The target was profilin from Hypocreales.

Target sequence: MSLVSTGHIAKGAIISAAGDSVWATSTDLQIKPEEMKAIAAIVNGDAAAKDKAFADGLFVGGERYVMARAEERSIYARSKRDGVAIAKTKQAIVIGLHGEAQVAGNASSTVESLADYLISQSY

Starting nanobody (VHH), numbered sequentially along the chain: EVQLVESGGGVVQPGGSLRLSCVASRITIDDSIFAWYRQTPGNQRDWLATIFDSGSPAYADSVKGRFTVSRDNAKNTVYLQMNSLRPEDTALYYCRDIIYGYWGQGTLVTVSS

Predicted complex (target, then binder):
Amino acid sequence: MSLVSTGHIAKGAIISAAGDSVWATSTDLQIKPEEMKAIAAIVNGDAAAKDKAFADGLFVGGERYVMARAEERSIYARSKRDGVAIAKTKQAIVIGLHGEAQVAGNASSTVESLADYLISQSY
Amino acid sequence: EVQLVESGGGVVQPGGSLRLSCVASRITIDDSIFAWYRQTPGNQRDWLATIFDSGSPAYADSVKGRFTVSRDNAKNTVYLQMNSLRPEDTALYYCRDIIYGYWGQGTLVTVSS
């Protein structure tokens, strides 16, 4: 199932849990290596990385998002009406970007559901 | 221009409680997301809690279980209830509108015997 086909996500990606490789991505989304490492550090529990993101922002595809939530293995951040939802699985990190036509709660739920599905498949 | 004004800071003994308020003007808070931060001299601002437009909260590990963030849309106000205060909670506390990036001026909390 594609994150985008749900209608709640505009662009998506799945990267390794270590943040060092891209498993799948939308053709118009290019997440930089340093961005993937920052995301991985936060969802893997690095307190300094989390603090830095809340102070400076989280960058995804070159765009700065203001952190709104980082709890357990999940992140949500905003750039005005745009947002990014992120959830870690055992082996992967699911990333979904939404625009103003989408709603934060639905975007987060979609990303969390895919993460749960991947976990159920031992990913 | 949008203003966020924090209040409710003061001096309190360890173990005590304070309730901070953040009153917004020139916007309604109904559709926005707000967060609380704190800062000690020479350090960056630390995120504490976020209150979403839905009313759902999120917390930093350091304050989870002791602090409660809430909103009262009718009063255009966001709150931070701080319980079981410790000397290390001494800081300048700020509220922030996450969507548009506005900051308040801060309110000082001192936890000291």

All structures and changes in binding were computed, not measured.

## Position 32

Relative to the starting design, p.Ser32Tyr in CDR1 gave stronger predicted binding and became the incumbent. The starting nanobody could not be placed reliably on profilin, whereas the mutant could. Tyr32 itself formed no persistent contact with the target, so the contacts did not explain the gain.

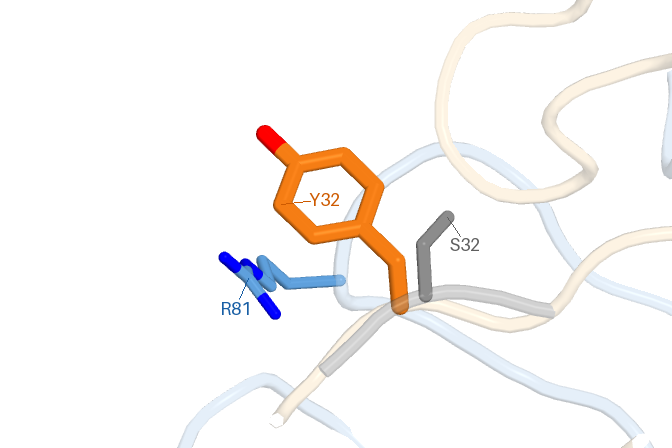
The p.Ser32Tyr site with target Arg81, showing the old side chain in gray, the new in orange and target residues in blue. These views use one predicted model apiece and draw its polar contacts as dashes; the discussion ignores those that don't recur across predictions.

## Positions 31, 32, 99 and 100

In the model, p.Asp31Ile, p.Tyr32Trp, p.Ile99Phe and p.Tyr100His together left the nanobody far worse at binding. In the incumbent, CDR3 residues Ile99 and Tyr100 lay against target Lys80, while Asp31 grazed target Arg81. The mutant had no reliable binding mode, and no single mutation could be blamed.

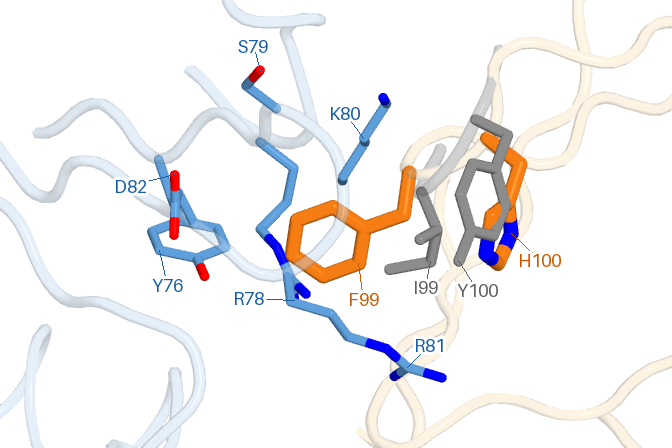
Mutations p.Ile99Phe and p.Tyr100His, superposed on the incumbent's pose, with target Tyr76 and Arg78 to Asp82.

## Positions 58 and 98

For the mutant combining p.Ala58Asn and p.Ile98Asn, predicted binding fell sharply. Ala58 in CDR2 had rested on target Arg69, and Ile98 in CDR3 on target Val66 and Arg78; the mutant's placement was uncertain. A polar amide may have suited the nonpolar contact at 98 poorly, although neither mutation was tested alone.

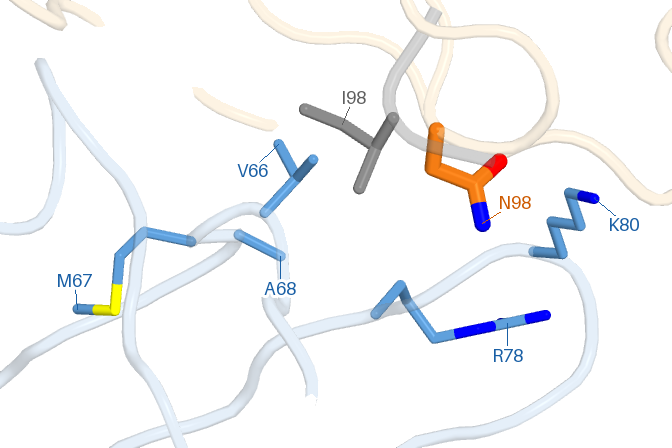
Mutation p.Ile98Asn, superposed on the incumbent's pose, with target Val66, Met67, Ala68, Arg78 and Lys80.

## Positions 58 and 99

With p.Ala58Ser and p.Ile99Asp, predicted affinity went up greatly, and both were carried forward. Ser58 still rested on target Arg69 and added a hydrogen bond to target Glu71. Asp99 kept the main-chain hydrogen bond to target Lys80 but exchanged nonpolar packing for salt bridges with target Arg78 and Arg81. Elsewhere, binder Asp31 gained a backbone hydrogen bond to Arg81, and binder Ile98 reached target Ala68. A carboxylate plausibly complemented this basic patch, though the pair shared the credit.

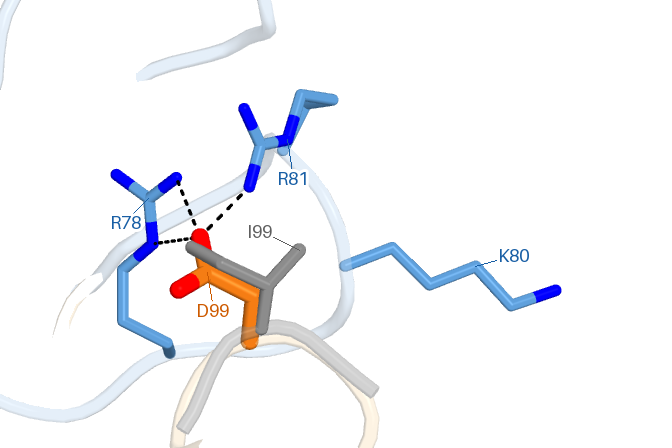
Mutation p.Ile99Asp with target Arg78, Lys80 and Arg81.

## Position 99

Evaluation of p.Asp99Leu returned a large predicted loss. Leucine leaned on target Lys80 but lacked the salt bridges to target Arg78 and Arg81 and the main-chain bond to Lys80. Binder Asp31 also lost its bond to Arg81, and a new backbone hydrogen bond between binder Tyr59 and target Glu71 did not compensate. This single mutation showed that Asp99 mattered in its own right, probably through its charge.

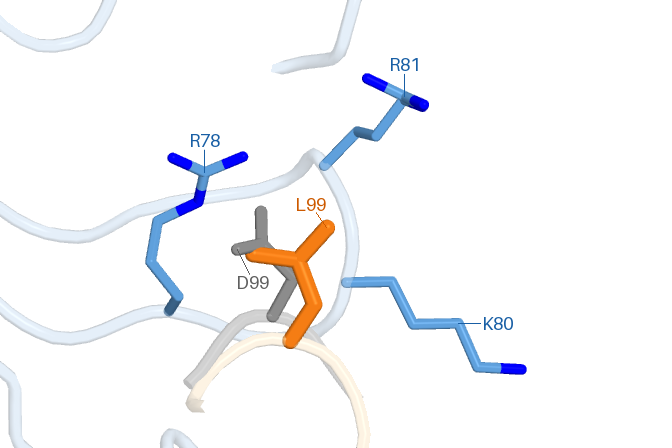
Mutation p.Asp99Leu with target Arg78, Lys80 and Arg81.

## Positions 32 and 52

When p.Tyr32Trp and p.Phe52Pro were introduced, the modelled complex was far weaker. Tyr32 had only brushed target Arg81, but Phe52 in CDR2 had covered target Ala68, Arg69 and Tyr76. No dependable pose remained. Replacing that aromatic ring with backbone-constraining proline was the likelier cause, though it was not isolated.

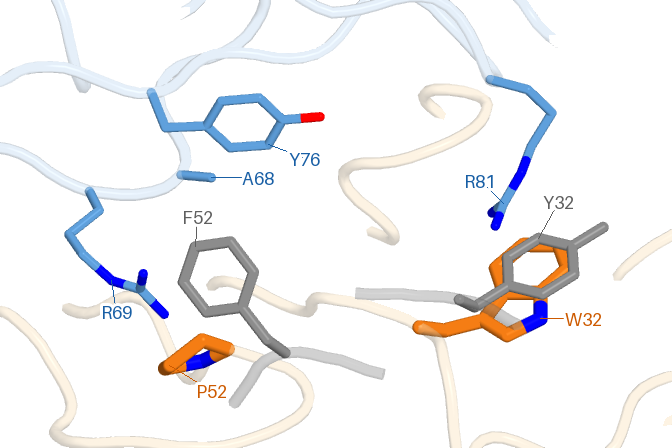
Mutations p.Phe52Pro and p.Tyr32Trp with target Ala68, Arg69, Tyr76 and Arg81.

## Position 29

Against the incumbent, p.Ile29Val in CDR1 gave weaker predicted binding. Neither side chain engaged the target consistently. Binder Asp31 gained a salt bridge to target Arg81, and framework Gln44 settled against target Ala55, so the contacts offered no explanation for the decline.

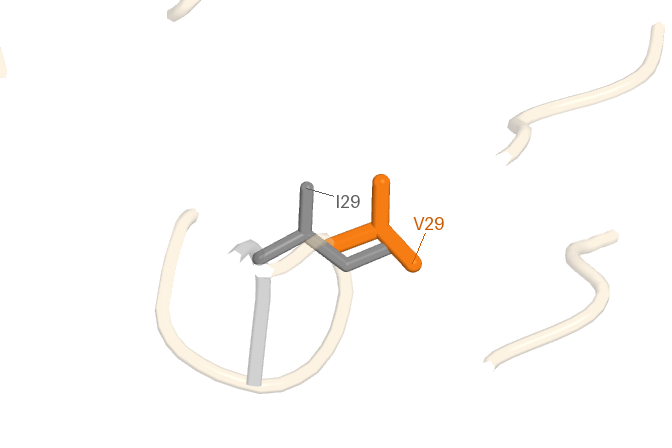
Mutation p.Ile29Val, with no target residue near enough to be drawn.

## Positions 29, 57, 98 and 101

In the model, p.Ile29Val, p.Pro57Thr, p.Ile98Val and p.Gly101Asp together made the nanobody a better binder, and all were retained. Val29 and Thr57 made no lasting target contact, although Pro57 had grazed target Arg69. Val98 preserved the packing on target Val66, Ala68 and Arg78, and binder Gln44 met target Ala55. Whereas Gly101 in CDR3 had only skimmed Val66, Asp101 lay against it and formed a salt bridge with target Arg64. This charge pair was a plausible but unproven source of the gain, which came despite p.Ile29Val having been unfavourable alone.

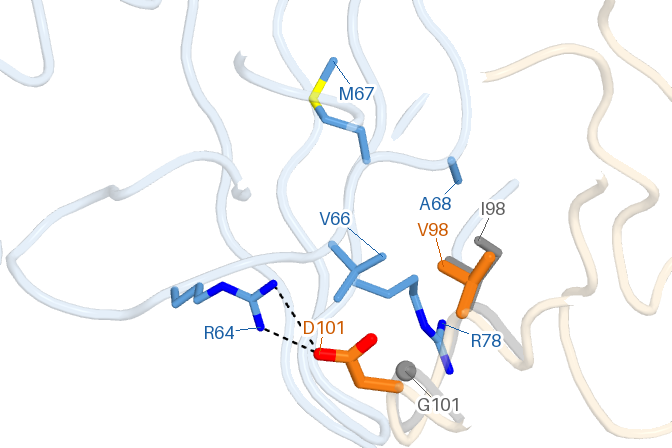
Mutations p.Ile98Val and p.Gly101Asp with target Arg64, Val66, Met67, Ala68 and Arg78.

## Positions 50 and 56

For the mutant carrying p.Thr50Phe and p.Ser56Glu, both in CDR2, predicted binding diminished greatly. Thr50 had sat against target Ala68 and hydrogen-bonded to its backbone, while Ser56 had been at the fringe of target Arg69. The mutant could not be positioned with confidence. Phenylalanine added bulk and lacked the hydroxyl, but the glutamate may also have contributed.

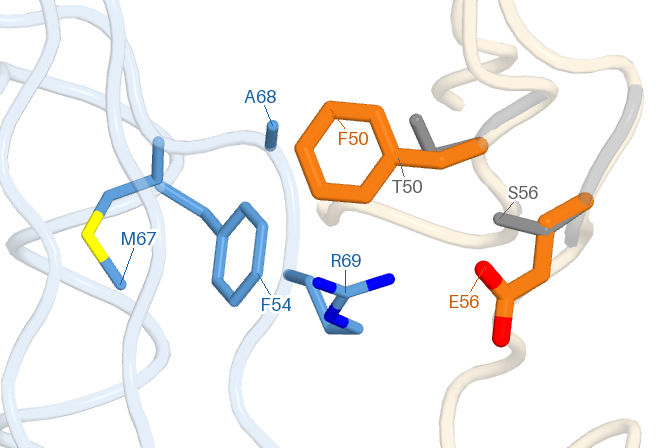
Mutations p.Thr50Phe and p.Ser56Glu, superposed on the incumbent's pose, with target Phe54, Met67, Ala68 and Arg69.

## Position 50

With p.Thr50Trp alone, predicted affinity went down steeply. Threonine's packing and hydrogen bond at target Ala68 gave way to an unresolved binding mode. Together with the phenylalanine mutant, this suggested that the close approach to the target strand favoured a small hydroxyl-bearing residue over a large ring.

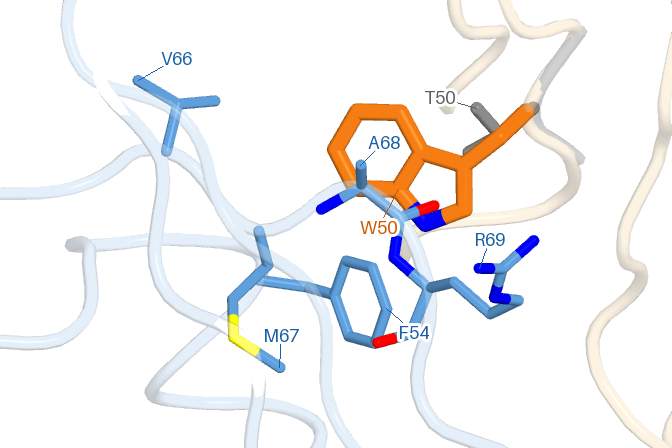
Mutation p.Thr50Trp, superposed on the incumbent's pose, with target Phe54 and Val66 to Arg69.

## Position 98

The verdict on p.Val98Phe was a large predicted loss. Val98 had nestled against target Val66, Ala68 and Arg78, whereas the mutant found no reliable placement. Since both isoleucine and valine had been accommodated, the site appeared to prefer a compact, branched aliphatic group, and hydrophobicity alone was insufficient.

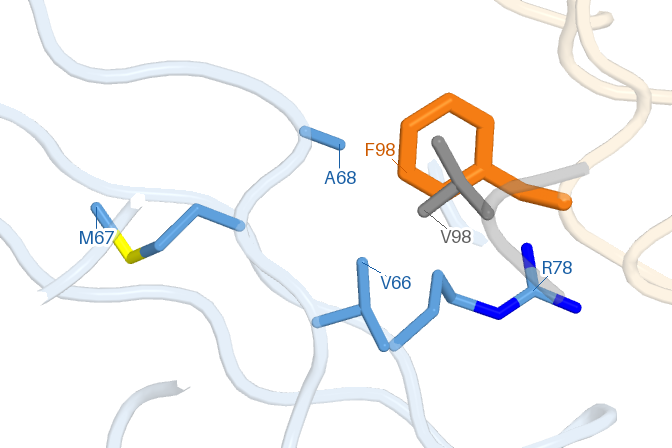
Mutation p.Val98Phe with target Val66, Met67, Ala68 and Arg78.

## Positions 32, 58, 99 and 101

On introduction of p.Tyr32Ser, p.Ser58Ala, p.Asp99Pro and p.Asp101Gly, the predicted complex became much weaker. The mutant had no credible pose, and lacked the side chains that had bonded to target Glu71 (Ser58), Arg78 and Arg81 (Asp99), and Arg64 (Asp101). Removing these polar anchors probably mattered, but their effects could not be separated from one another or from the reversion at 32.

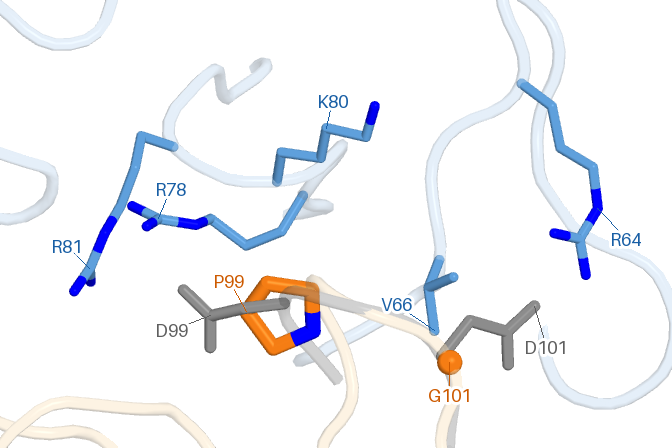
Mutations p.Asp99Pro and p.Asp101Gly, superposed on the incumbent's pose, with target Arg64, Val66, Arg78, Lys80 and Arg81.

## Positions 33, 52, 99 and 100

Compared with the incumbent, the combination of p.Ile33Asp, p.Phe52Trp, p.Asp99Tyr and p.Tyr100Trp was predicted to bind far more weakly. Ile33 in CDR1 had rested on target Arg78, Phe52 on target Ala68, Arg69 and Tyr76, and Tyr100 on target Lys80. The mutant's orientation was uncertain. Losing the Asp99 salt bridges was one plausible cause, and the enlarged rings another.

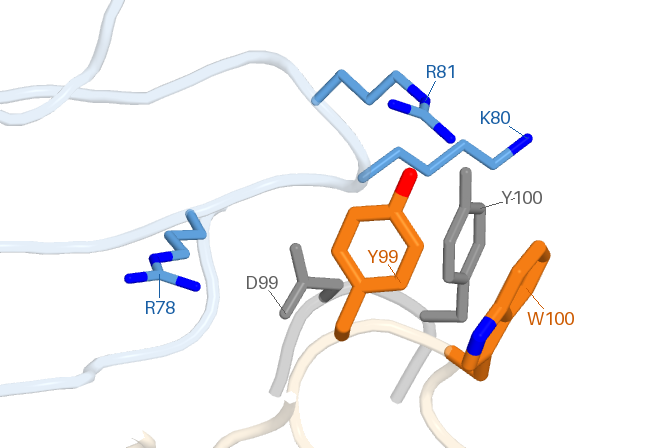
Mutations p.Asp99Tyr and p.Tyr100Trp with target Arg78, Lys80 and Arg81.

## Position 33

In the model, p.Ile33Val left the nanobody worse at binding. Isoleucine had packed against target Arg78, whereas valine, one carbon shorter, made only glancing contact with it and with target Ala68. The extra reach appeared to be needed here.

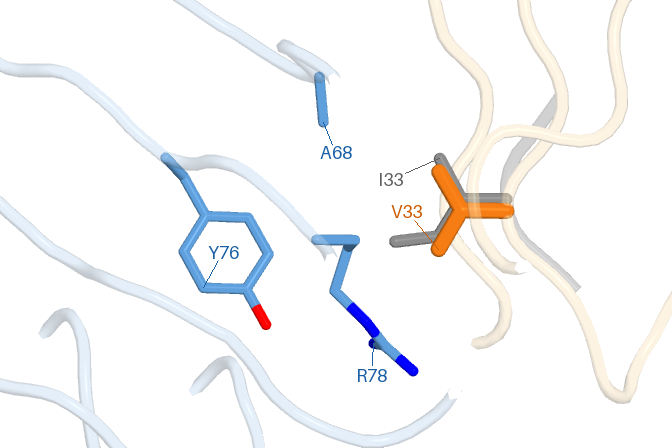
Mutation p.Ile33Val with target Ala68, Tyr76 and Arg78.

## Position 59

For p.Tyr59Asn in CDR2, predicted binding strength remained about the same, and the incumbent was kept. Both residues made only marginal contact with target Glu71, suggesting that the ring contributed little at this edge of the interface.

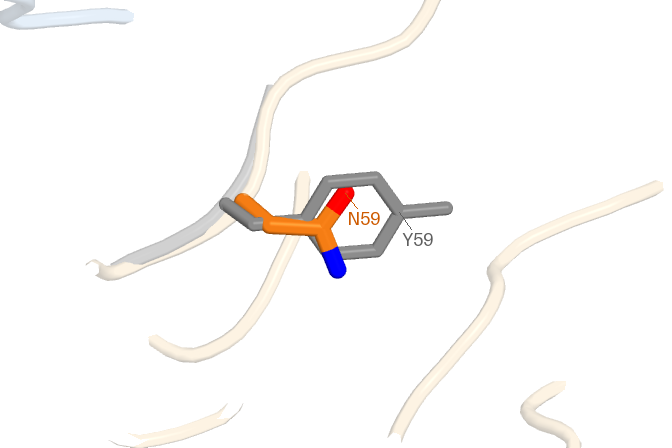
Mutation p.Tyr59Asn, with no target residue near enough to be drawn.

## Positions 98 and 101

With p.Val98Tyr and p.Asp101Tyr, predicted affinity dropped markedly. Tyr98 kept valine's contacts and added packing and a hydrogen bond at target Met67. Tyr101 lay against target Val66, Ser79 and Lys80 and bonded to the target backbone from Arg78 to Lys80, but lost the Arg64 salt bridge. Elsewhere, binder Tyr59 and Lys64 engaged target Glu71, and binder Arg96 no longer lay near the like-charged target Arg64. However, hydrogen bonds from binder Asp31 to target Arg81 and from binder Tyr37 to target Phe54 disappeared. The rings may have shifted the nanobody, with the new contacts failing to replace the old.

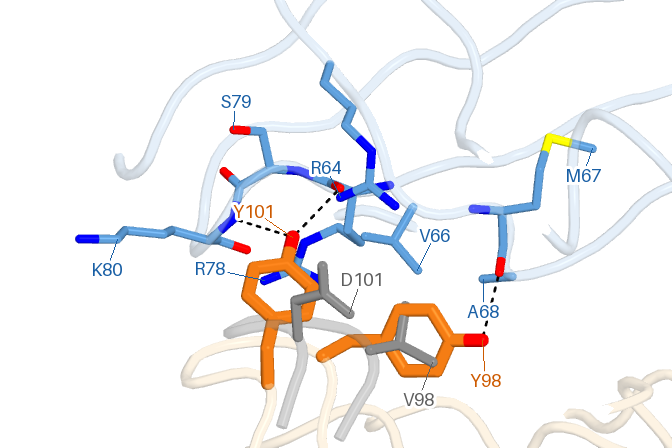
Mutations p.Val98Tyr and p.Asp101Tyr with target Arg64, Val66 to Ala68, and Arg78 to Lys80.

## The final design

The best design carried p.Ile29Val, p.Ser32Tyr, p.Pro57Thr, p.Ala58Ser, p.Ile98Val, p.Ile99Asp and p.Gly101Asp. It had a confidently modelled interface and was predicted to bind far better than the starting nanobody.

Final sequence: EVQLVESGGGVVQPGGSLRLSCVASRITVDDYIFAWYRQTPGNQRDWLATIFDSGSTSYADSVKGRFTVSRDNAKNTVYLQMNSLRPEDTALYYCRDVDYDYWGQGTLVTVSS

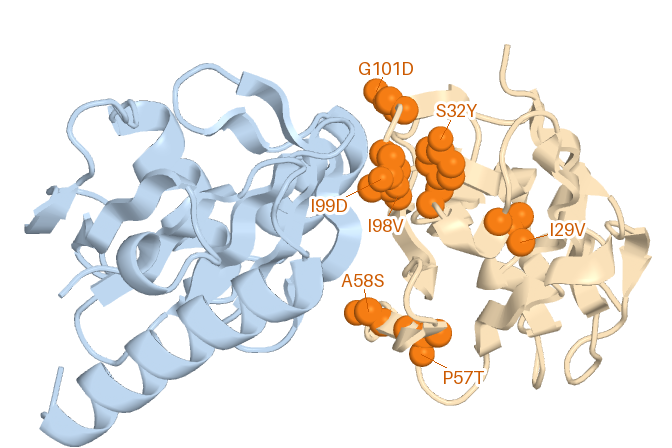
The whole final complex, with the target pale blue, the nanobody pale orange and side chains differing from the start as orange spheres.

The predictions favoured an acidic CDR3 facing profilin's basic residues: aspartate at 99 for target Arg78 and Arg81 and, less certainly, at 101 for target Arg64. Between them, binder position 98 suited valine or isoleucine against target Val66 and Ala68. Isoleucine was preferred at 33 and a small hydroxyl-bearing threonine at 50. Binder Phe52, Ser58 and Tyr100 supplied further contacts, though their contributions were never isolated, and Tyr32 helped for reasons the contacts did not reveal. Binder Tyr37, Trp47 and Arg96 met target Phe54 but were not varied, while position 59 tolerated a smaller residue. The predictions argued against large aromatics at 50 or 98, shortening the side chain at 33, and removing the negative charge at 99.